The target is Proteoglycan 3-like, from Pipridae.

Target sequence: MTLLVPLGPVSPMAEETEETEEAVGLEVPEEAVGASDTQTLSVPSAPGASTRTYVVVPRCRTFHQAQSFCARRYRGKLASIHSASTNAFLLRLVHRLSNAGLVWIGAVSDPAIPRPYCHWTDRSPWDFSQWLPGHPLPGHHFCTSLCTNNARWRSVKCKRRLPFICEI

Starting minibinder sequence: MKKLKEMIKKIKEGSPEELKKQYPEVKEVIKEFFEEALKKNPKNAEIIKKIYKEFMQSLKAVENAPNAKKYVIFYLRFLIFIFD

Backbone model:
């Protein structure tokens, strides 16, 4: 699990008597990745901050099936992304595990004026986006995919079947 | 990429006090790495610059922490991972 915390609100540096090897033991890029449908990575973002685990699931499912899969299998959700560094990390993780062109992330958009209204399905703040030009598409409810060849997000019909990223 | 790996080794083998003296070099190695990344992929310059700002903010946030050594090594390894 990893979230590279955007460091806008820098946490106080008080209580670091202990957090030692986990920050150093991040040789996760060498972690064995099978042909299985799971992959995990954990990264602490700051002293005292929680780590997050991401799983790339290479099976193709609709958005809602993917969300249900994350909840049932991992007690998690489709990933939310709050920094360019996290986006790049997830993109690199997908590239190691799959040749998929699109993967689900946990965002949806609804028609609104002057532009579509977007939110993370995990209700985290909508404080970062990296859309492909012209996206999110207006006019309909869409789900959001990460394009693996350009690192940007695009609107996709929610019933399309794609691989996906769970966040635990 | 080679300079990042060499910097990680140097920090890992050194003391926390030596790290405090090494921050200008760490920042320069990161800066050079991102300059090369921008040259290699100018179409994604906006994204690369955002990642750079985020990393420099992360480094600033931890450089005075008691466990700064471990966080700096983590950030350098993370950078290697996302740009490998």
């Amino acid at each position: 699990m990893t979230l590279l915390v955007p460091l806008g609100p820098v946490s106080p540096m008080a209580e670091e008597t202990e957090e030692t090897e986990e920050a150093v033991g991040l040789e996760v890029p060498e972690e064995a990745v099978g042909a299985s449908d799971t992959q995990t990575l954990s990264v602490p973002s700051a002293p005292g901050a929680s780590t997050r685990t991401y799983v790339v699931v290479p099976r193709c499912r609709t958005f809602h099936q993917a969300q249900s899969f994350c909840a049932r299998r991992y007690r998690g959700k489709l990933a939310s992304i709050h920094s360019a560094s996290t986006n790049a990390f997830l993109l690199r993780l997908v590239h190691r595990l799959s040749n998929a062109g699109l993967v689900w992330i946990g965002a949806v958009s609804d028609p609104a004026i002057p532009r579509p209204y977007c939110h993370w399905t995990d209700r985290s703040p909508w404080d970062f986006s990296q859309w492909l030009p012209g996206h999110p598409l207006p006019g309909h409810h869409f789900c959001t995919s990460l394009c693996t060849n350009n690192a940007r997000w695009r609107s996709v019909k929610c019933k399309r079947r794609l691989p996906f990223i769970c966040e635990i | 990429m080679k300079k990042l790996k060499e910097m990680i080794k140097k920090i890992k083998e050194g003391s926390p006090e030596e790290l405090k003296k090494q921050y200008p070099e760490v920042k320069e190695v990161i800066k050079e790495f991102f300059e090369e990344a921008l040259k290699k992929n100018p179409k994604n310059a906006e994204i690369i610059k955002k990642i750079y700002k985020e990393f420099m903010q992360s480094l600033k946030a931890v450089e005075n922490a008691p466990n700064a050594k471990k966080y700096v090594i983590f950030y350098l390894r993370f950078l290697i991972f996302i740009f490998d």

All structures here were computer models, and every effect on binding was predicted from them rather than measured.

The first mutant changed the binder's Y to W at position 71 and F to M at position 78, and predicted binding was stronger. Both sit in helix 4. Y71 had rested against target A46 and P47, and the larger indole kept those contacts while reaching target V10 and A49. M78 still met target F89 but gave up the phenylalanine's contact with S85. More coverage of a nonpolar patch could explain the gain, though the binder also shifted and neither mutation was tested alone. This became the baseline.

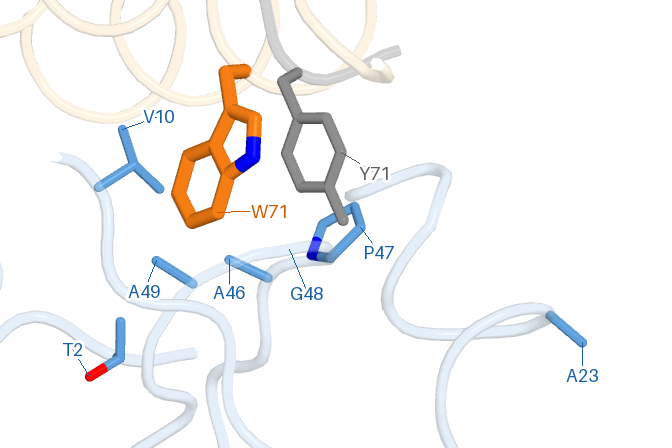
Y to W at position 71 near target V10, A46, P47 and A49, with the old side chain gray, the new one orange and target residues blue. In every panel, a dashed line is a polar contact in that particular model; only those that persist from model to model count as bonds in the text.

Changing W back to Y at position 71, together with R to K at position 77, left predicted affinity about the same. The tyrosine only grazed target S11 and P44, while position 77 traded faint contacts with target L26 and E27 for equally faint ones with G25 and V28. Losing the indole's packing cost little here, which cautions against crediting W71 alone for the earlier gain. The baseline stayed.

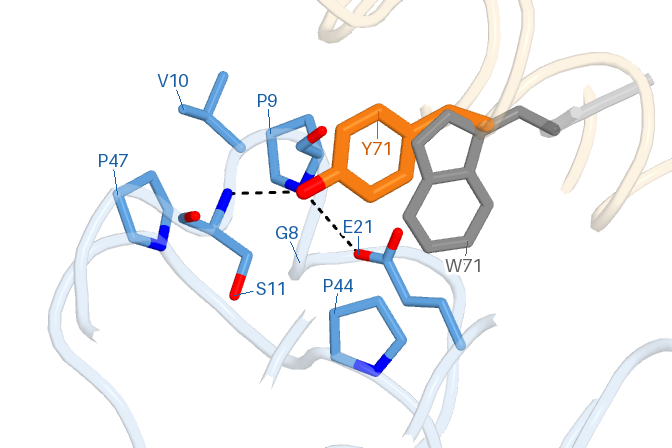
W to Y at position 71, with target V10, S11, P44 and P47.

Next came F to Y at position 55, A to Y at position 61 and V to E at position 62, all in helix 3. Predicted affinity was much lower. Position 55 brushed target S85 before and after, Y61 gained packing against target P47 and G48, and E62, like the valine, had no lasting partner. The contacts don't explain so large a drop, although the added bulk or charge may have caused the accompanying shift in pose.

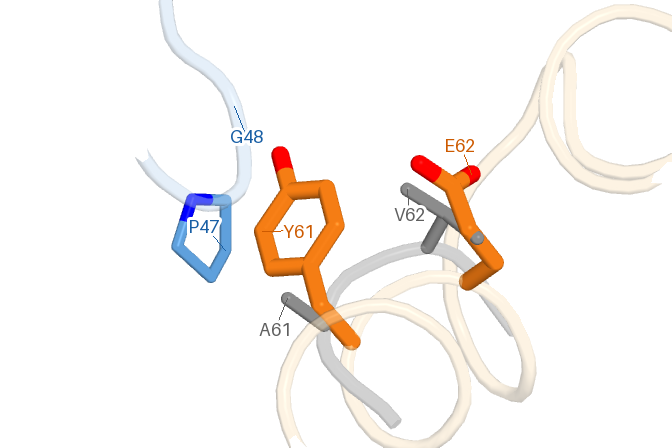
A to Y at position 61 and V to E at position 62 near target P47 and G48, with the old binder superimposed on the new pose.

A mutant with K to I at position 5 and I to L at position 51 was expected to be a weaker binder. Position 5, in helix 1, stayed off the interface. In helix 3, I51 had packed against target A84, and leucine extended this to S85 and A88, but the binder moved and its I82 lost target F89. The differently branched side chain may have gained local contact at the expense of the fit nearby.

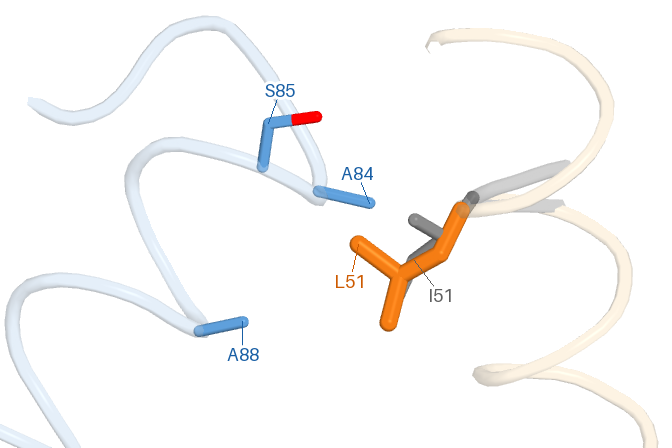
I to L at position 51, with target A84, S85 and A88.

With I to F at position 47, A to E at position 61 and R to K at position 77, predicted affinity decreased. F47 lay against target Q130 and R152 just as the isoleucine had, so the ring found no new partner. Positions 61 and 77 lost their slight contacts, and the salt bridge from binder D84 to target R92 disappeared as the pose changed. That loss may have contributed.

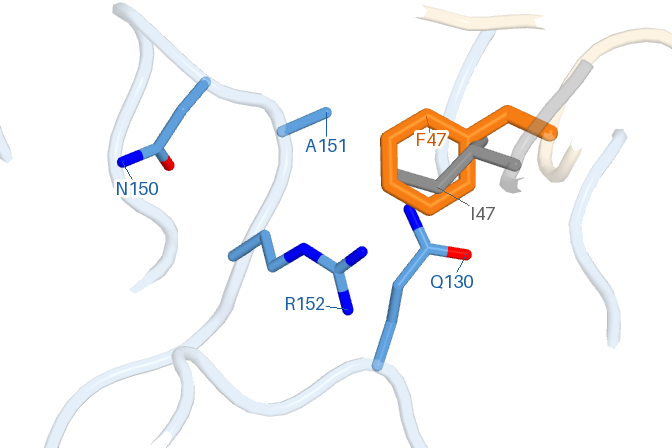
I to F at position 47, with target Q130, N150, A151 and R152.

The combination of L to I at position 38, A to E at position 61 and W to Y at position 71 was predicted to be damaging. Position 38, in helix 2, had no stable target contact either way. Y71 hydrogen-bonded to the backbone of target S45 and touched A46, but lacked the tryptophan's contacts with V10, P47 and A49. Binder D84 again lost its salt bridge. E61, which found no partner, was common to this mutant and the previous one, making it a suspect.

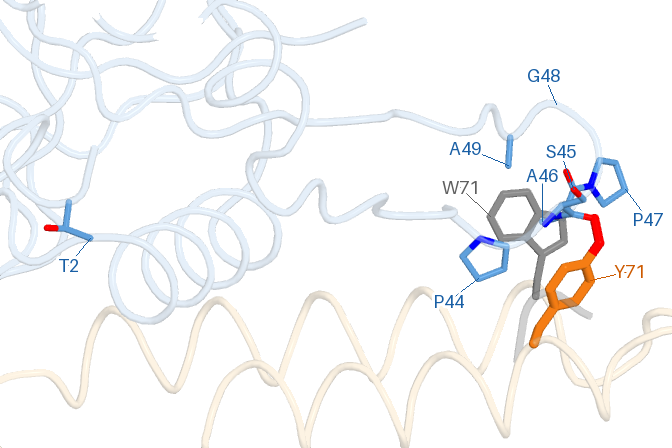
W to Y at position 71, with target P44, S45, A46 and P47.

Changing I to H at position 51 and F to D at position 81 made predicted binding far weaker. The mutant could not be placed reliably on the target, so its contacts are unknown. In the baseline, I51 covered target A84, and F81 in helix 4 nestled among target F89, R92, L93 and R96. Aspartate might seem a match for those arginines, but it cannot replace a ring lying against their aliphatic stems and the hydrophobic residues beside them.

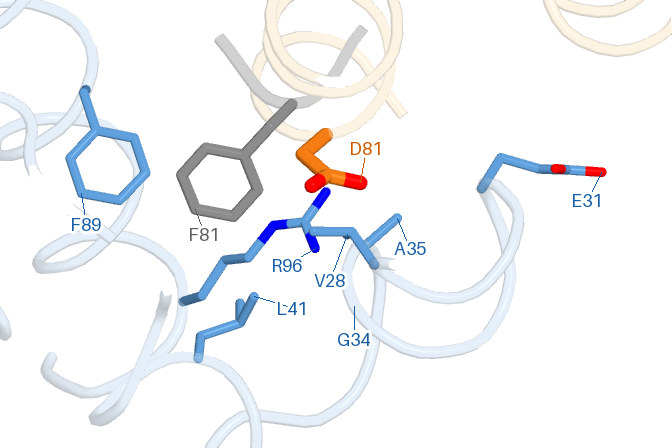
F to D at position 81 near target L41, F89 and R96, with the mutant superimposed on the baseline pose.

The next mutant carried F to Q at position 55, M to E at position 56 and S to N at position 58, and predicted affinity increased. None of these new helix 3 residues held a contact with the target, and F55 and S58 had only skimmed target S85 and L7. The gains appeared elsewhere, as binder V62 settled onto target P47 and binder I82 onto target S85. The more polar surface may have let the helix seat differently, though the mutations' roles cannot be separated. This became the baseline.

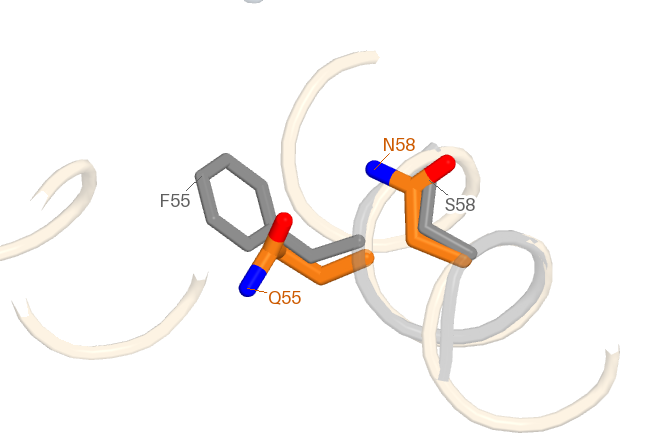
S to N at position 58 and F to Q at position 55, with the old binder superimposed on the new pose and no target residue close enough to draw.

Predicted binding was much weaker with E to N at position 54 and D to F at position 84. E54, in helix 3, had packed against target S83 and A84 and hydrogen-bonded to the A84 and S85 backbone and to S85 itself. The shorter, neutral asparagine kept the hydrogen bonds but packed against S85 instead. Glutamate's charge probably suits this site, where a target helix begins and exposes backbone NH groups. F84, at the binder's tail, kept a backbone hydrogen bond to target R92 and reached P12. Binder W71 gained target T51, but V62 lost target P47 and F81 lost target L26.

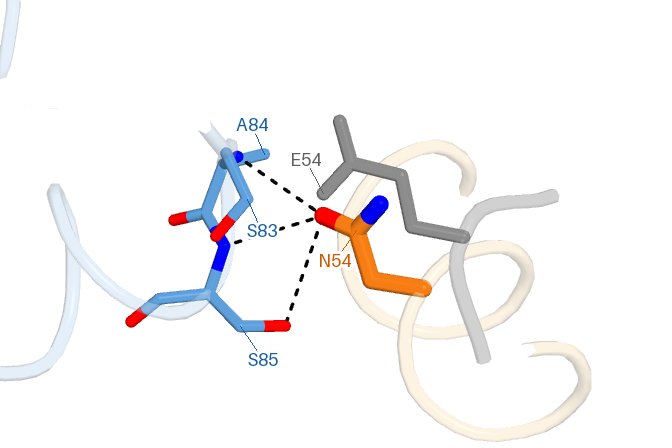
E to N at position 54, with target S83, A84 and S85.

Mutating A to L at position 65 and R to K at position 77 was predicted to be tolerated. Position 65 lies in a loop and engaged nothing on the target. K77 dropped the arginine's contact with target E22, and binder F81 again lost target L26, suggesting that both contacts were dispensable. The baseline was kept.

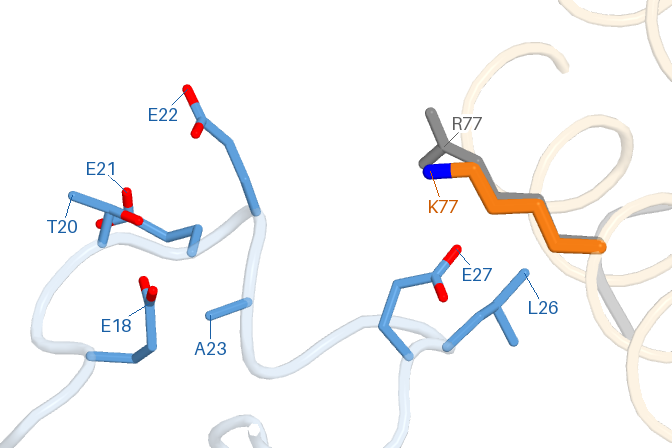
R to K at position 77, with target E21, E22, L26 and E27.

For I to R at position 51 plus Y to E at position 75, predicted affinity fell sharply, and no dependable pose emerged. I51 had sat against target A84, while Y75 in helix 4 had lightly touched target A46 and P47. Both mutations put charge beside small nonpolar residues, which could be costly, and either might also have disturbed the binder's own packing.

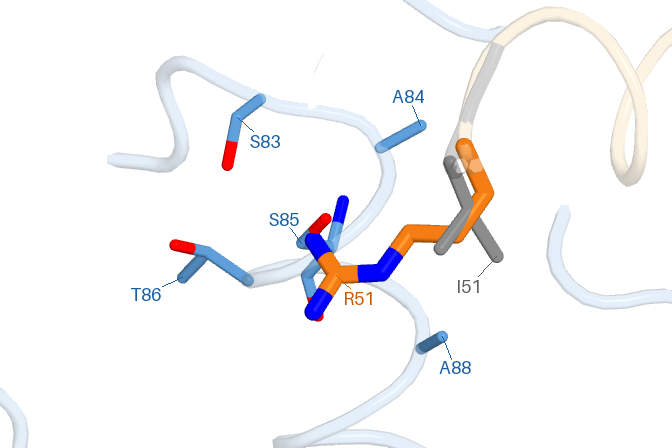
I to R at position 51 near target A84, S85 and A88, with the mutant superimposed on the baseline pose.

A mutant combining K to E at position 2, E to Q at position 28 and A to L at position 65 showed essentially unchanged predicted binding. These sites, in helix 1, helix 2 and a loop, made no persistent target contact before or after, which probably explains their indifference. It was not carried forward.

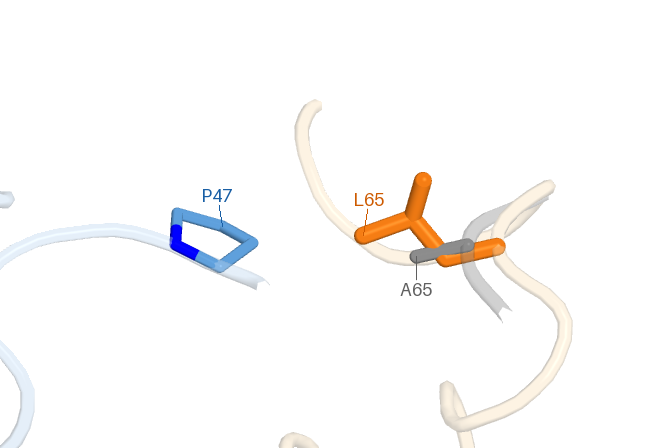
A to L at position 65, with target P47.

Together, E to N at position 54, R to Y at position 77 and D to Y at position 84 were predicted to be highly damaging. This time N54 held only target S85 and lost the backbone hydrogen bonds. Y77 met target G25 instead of E22, Y84 kept the backbone bond to target R92, and binder I51 gained target A88. Both mutants with N54 had also lost the acidic side chain at position 84, so either change could account for the drop.

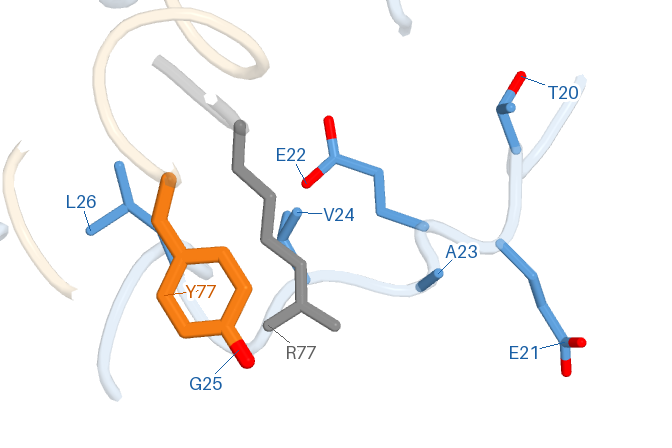
R to Y at position 77, with target E22, G25 and L26.

Predicted affinity held steady with K to N at position 12 and V to L at position 62. Position 12, in helix 1, remained out of contact. L62 packed against target P47 as valine had, so a somewhat larger aliphatic residue apparently fitted, even though binder F81 slipped off target L26. The baseline did not change.

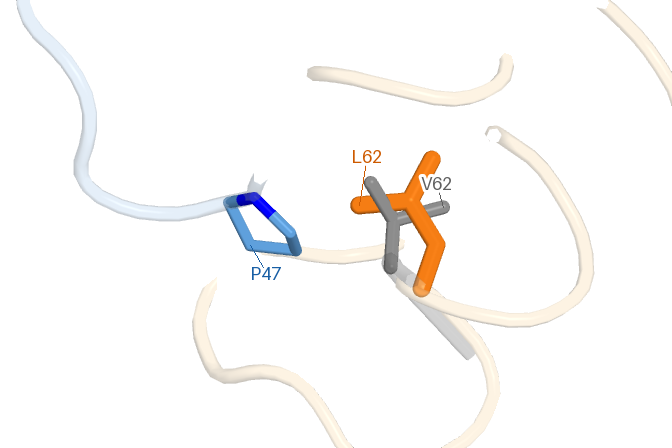
V to L at position 62 beside target P47, with the old binder superimposed on the new pose.

With I to Q at position 47, E to S at position 54 and F to Y at position 74, the design was expected to be a much weaker binder. Its placement was too uncertain to read contacts from. In the baseline, I47 leaned on target Q130 and R152, E54 bonded to target A84 and S85, and F74 covered target V43 and P44. Serine probably lacked glutamate's reach, and the other mutations added polarity at packing sites.

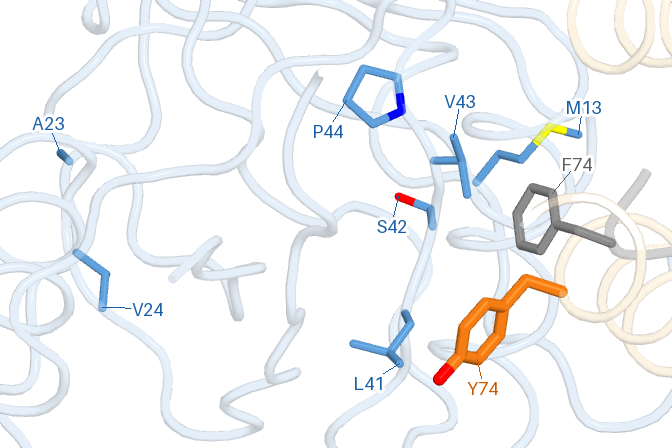
F to Y at position 74, with target L41, S42, V43 and P44.

Changing I to H at position 47 and F to I at position 81 gave far lower predicted affinity. H47 hydrogen-bonded to target Q130 but no longer touched R152. I81 retained only target F89, losing L26, R92, L93, R96 and the backbone hydrogen bond to R92. Hydrophobicity alone did not seem enough at a site the flat phenyl ring had spanned.

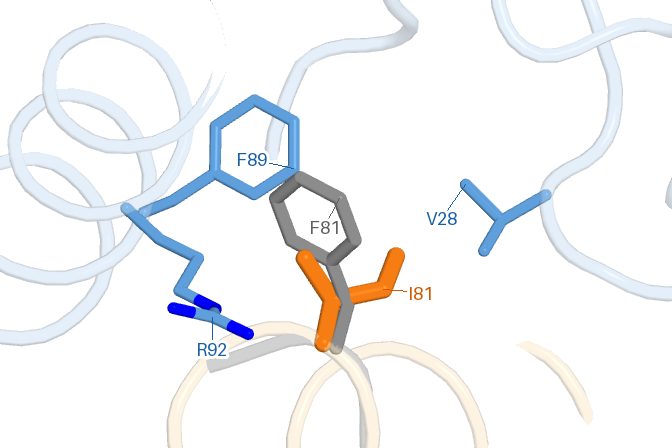
F to I at position 81 near target V28, F89 and R92, with the old binder superimposed on the new pose.

The pairing of I to K at position 47 and E to Y at position 54 was predicted to weaken binding severely, and it yielded no trustworthy pose. Lysine would bring a positive charge near target R152, where isoleucine had packed. Tyrosine would replace the carboxylate at target A84 and S85 with a bulky ring. Either could have upset the fit.

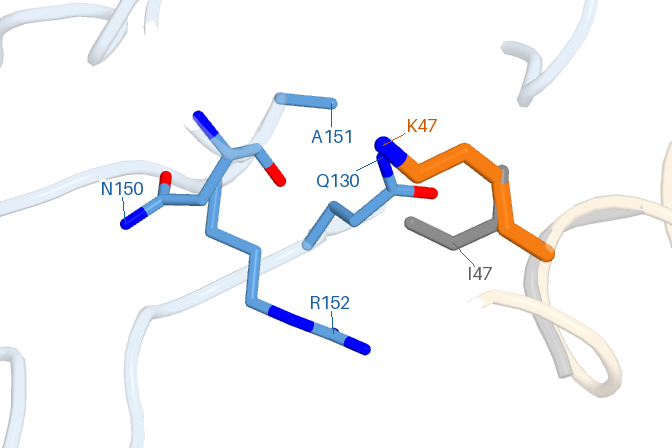
I to K at position 47 near target Q130 and R152, with the mutant superimposed on the baseline pose.

With I to E at position 47, M to L at position 78 and F to W at position 81, predicted affinity decreased greatly. E47 formed a salt bridge with target R152 but lost the isoleucine's packing there and on Q130. L78 pressed against target F89, which methionine had been only brushing. W81 kept target F89, R92, L93 and R96, exchanged L26 for L41, and moved its backbone hydrogen bond from R92 to R96. These plausible contacts don't readily explain the drop, though the lost packing and shifted pose may have mattered.

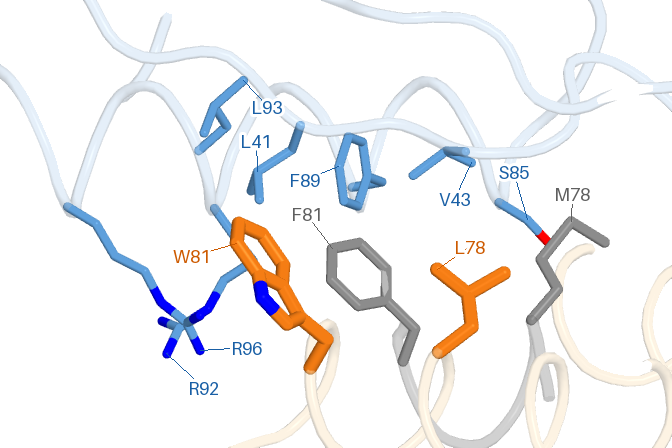
F to W at position 81 and M to L at position 78, with target L41, F89, R92, L93 and R96.

The best design overall was the baseline carrying Q55, E56, N58, W71 and M78. It had a confidently modelled interface and stronger predicted binding than the starting design.

Final sequence: MKKLKEMIKKIKEGSPEELKKQYPEVKEVIKEFFEEALKKNPKNAEIIKKIYKEQEQNLKAVENAPNAKKWVIFYLRMLIFIFD

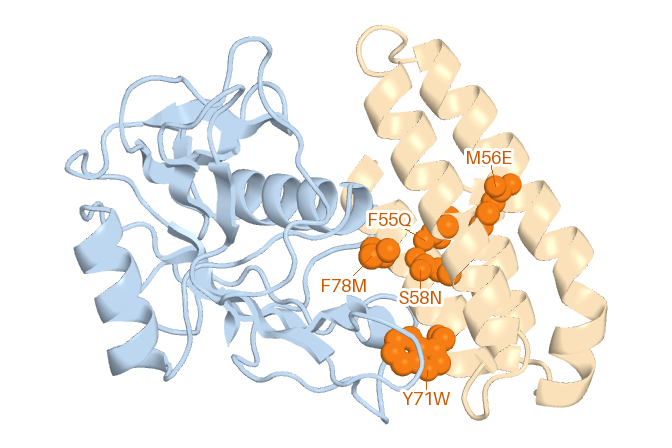
The whole final complex, with the target pale blue, the binder pale orange and side chains that differ from the start as orange spheres.

Since mutations always came in groups, the preferences at individual positions are inferences. On binder helix 3, the predictions favored isoleucine at 47 against target Q130 and R152, isoleucine at 51 against target A84, and glutamate at 54 hydrogen-bonding to target A84 and S85. Alongside them, binder E46 paired with target R152 and binder K50 packed against target A84, though neither was varied. Small or aliphatic residues at 61 and 62 suited target P47, and polar residues at 55, 56 and 58 were favored as a set.

On helix 4, the predictions favored phenylalanine at 81 among target F89, R92, L93 and R96, supported by the unvaried binder I82, and phenylalanine at 74 over target V43 and P44. W71 near target P47 and M78 near target F89 were favored together, although tyrosine at 71 was tolerated in one combination. Positions 2, 12, 28 and 65 accepted changes, and 77 could take lysine.

The predictions argued against replacing I47, I51, E54 or F81, since every mutant that did so had weaker predicted binding, even when it gained a hydrogen bond or salt bridge. Glutamate or tyrosine at 61, glutamate at 62 or 75, and aromatics in place of D84 also appeared only in mutants predicted to bind more weakly.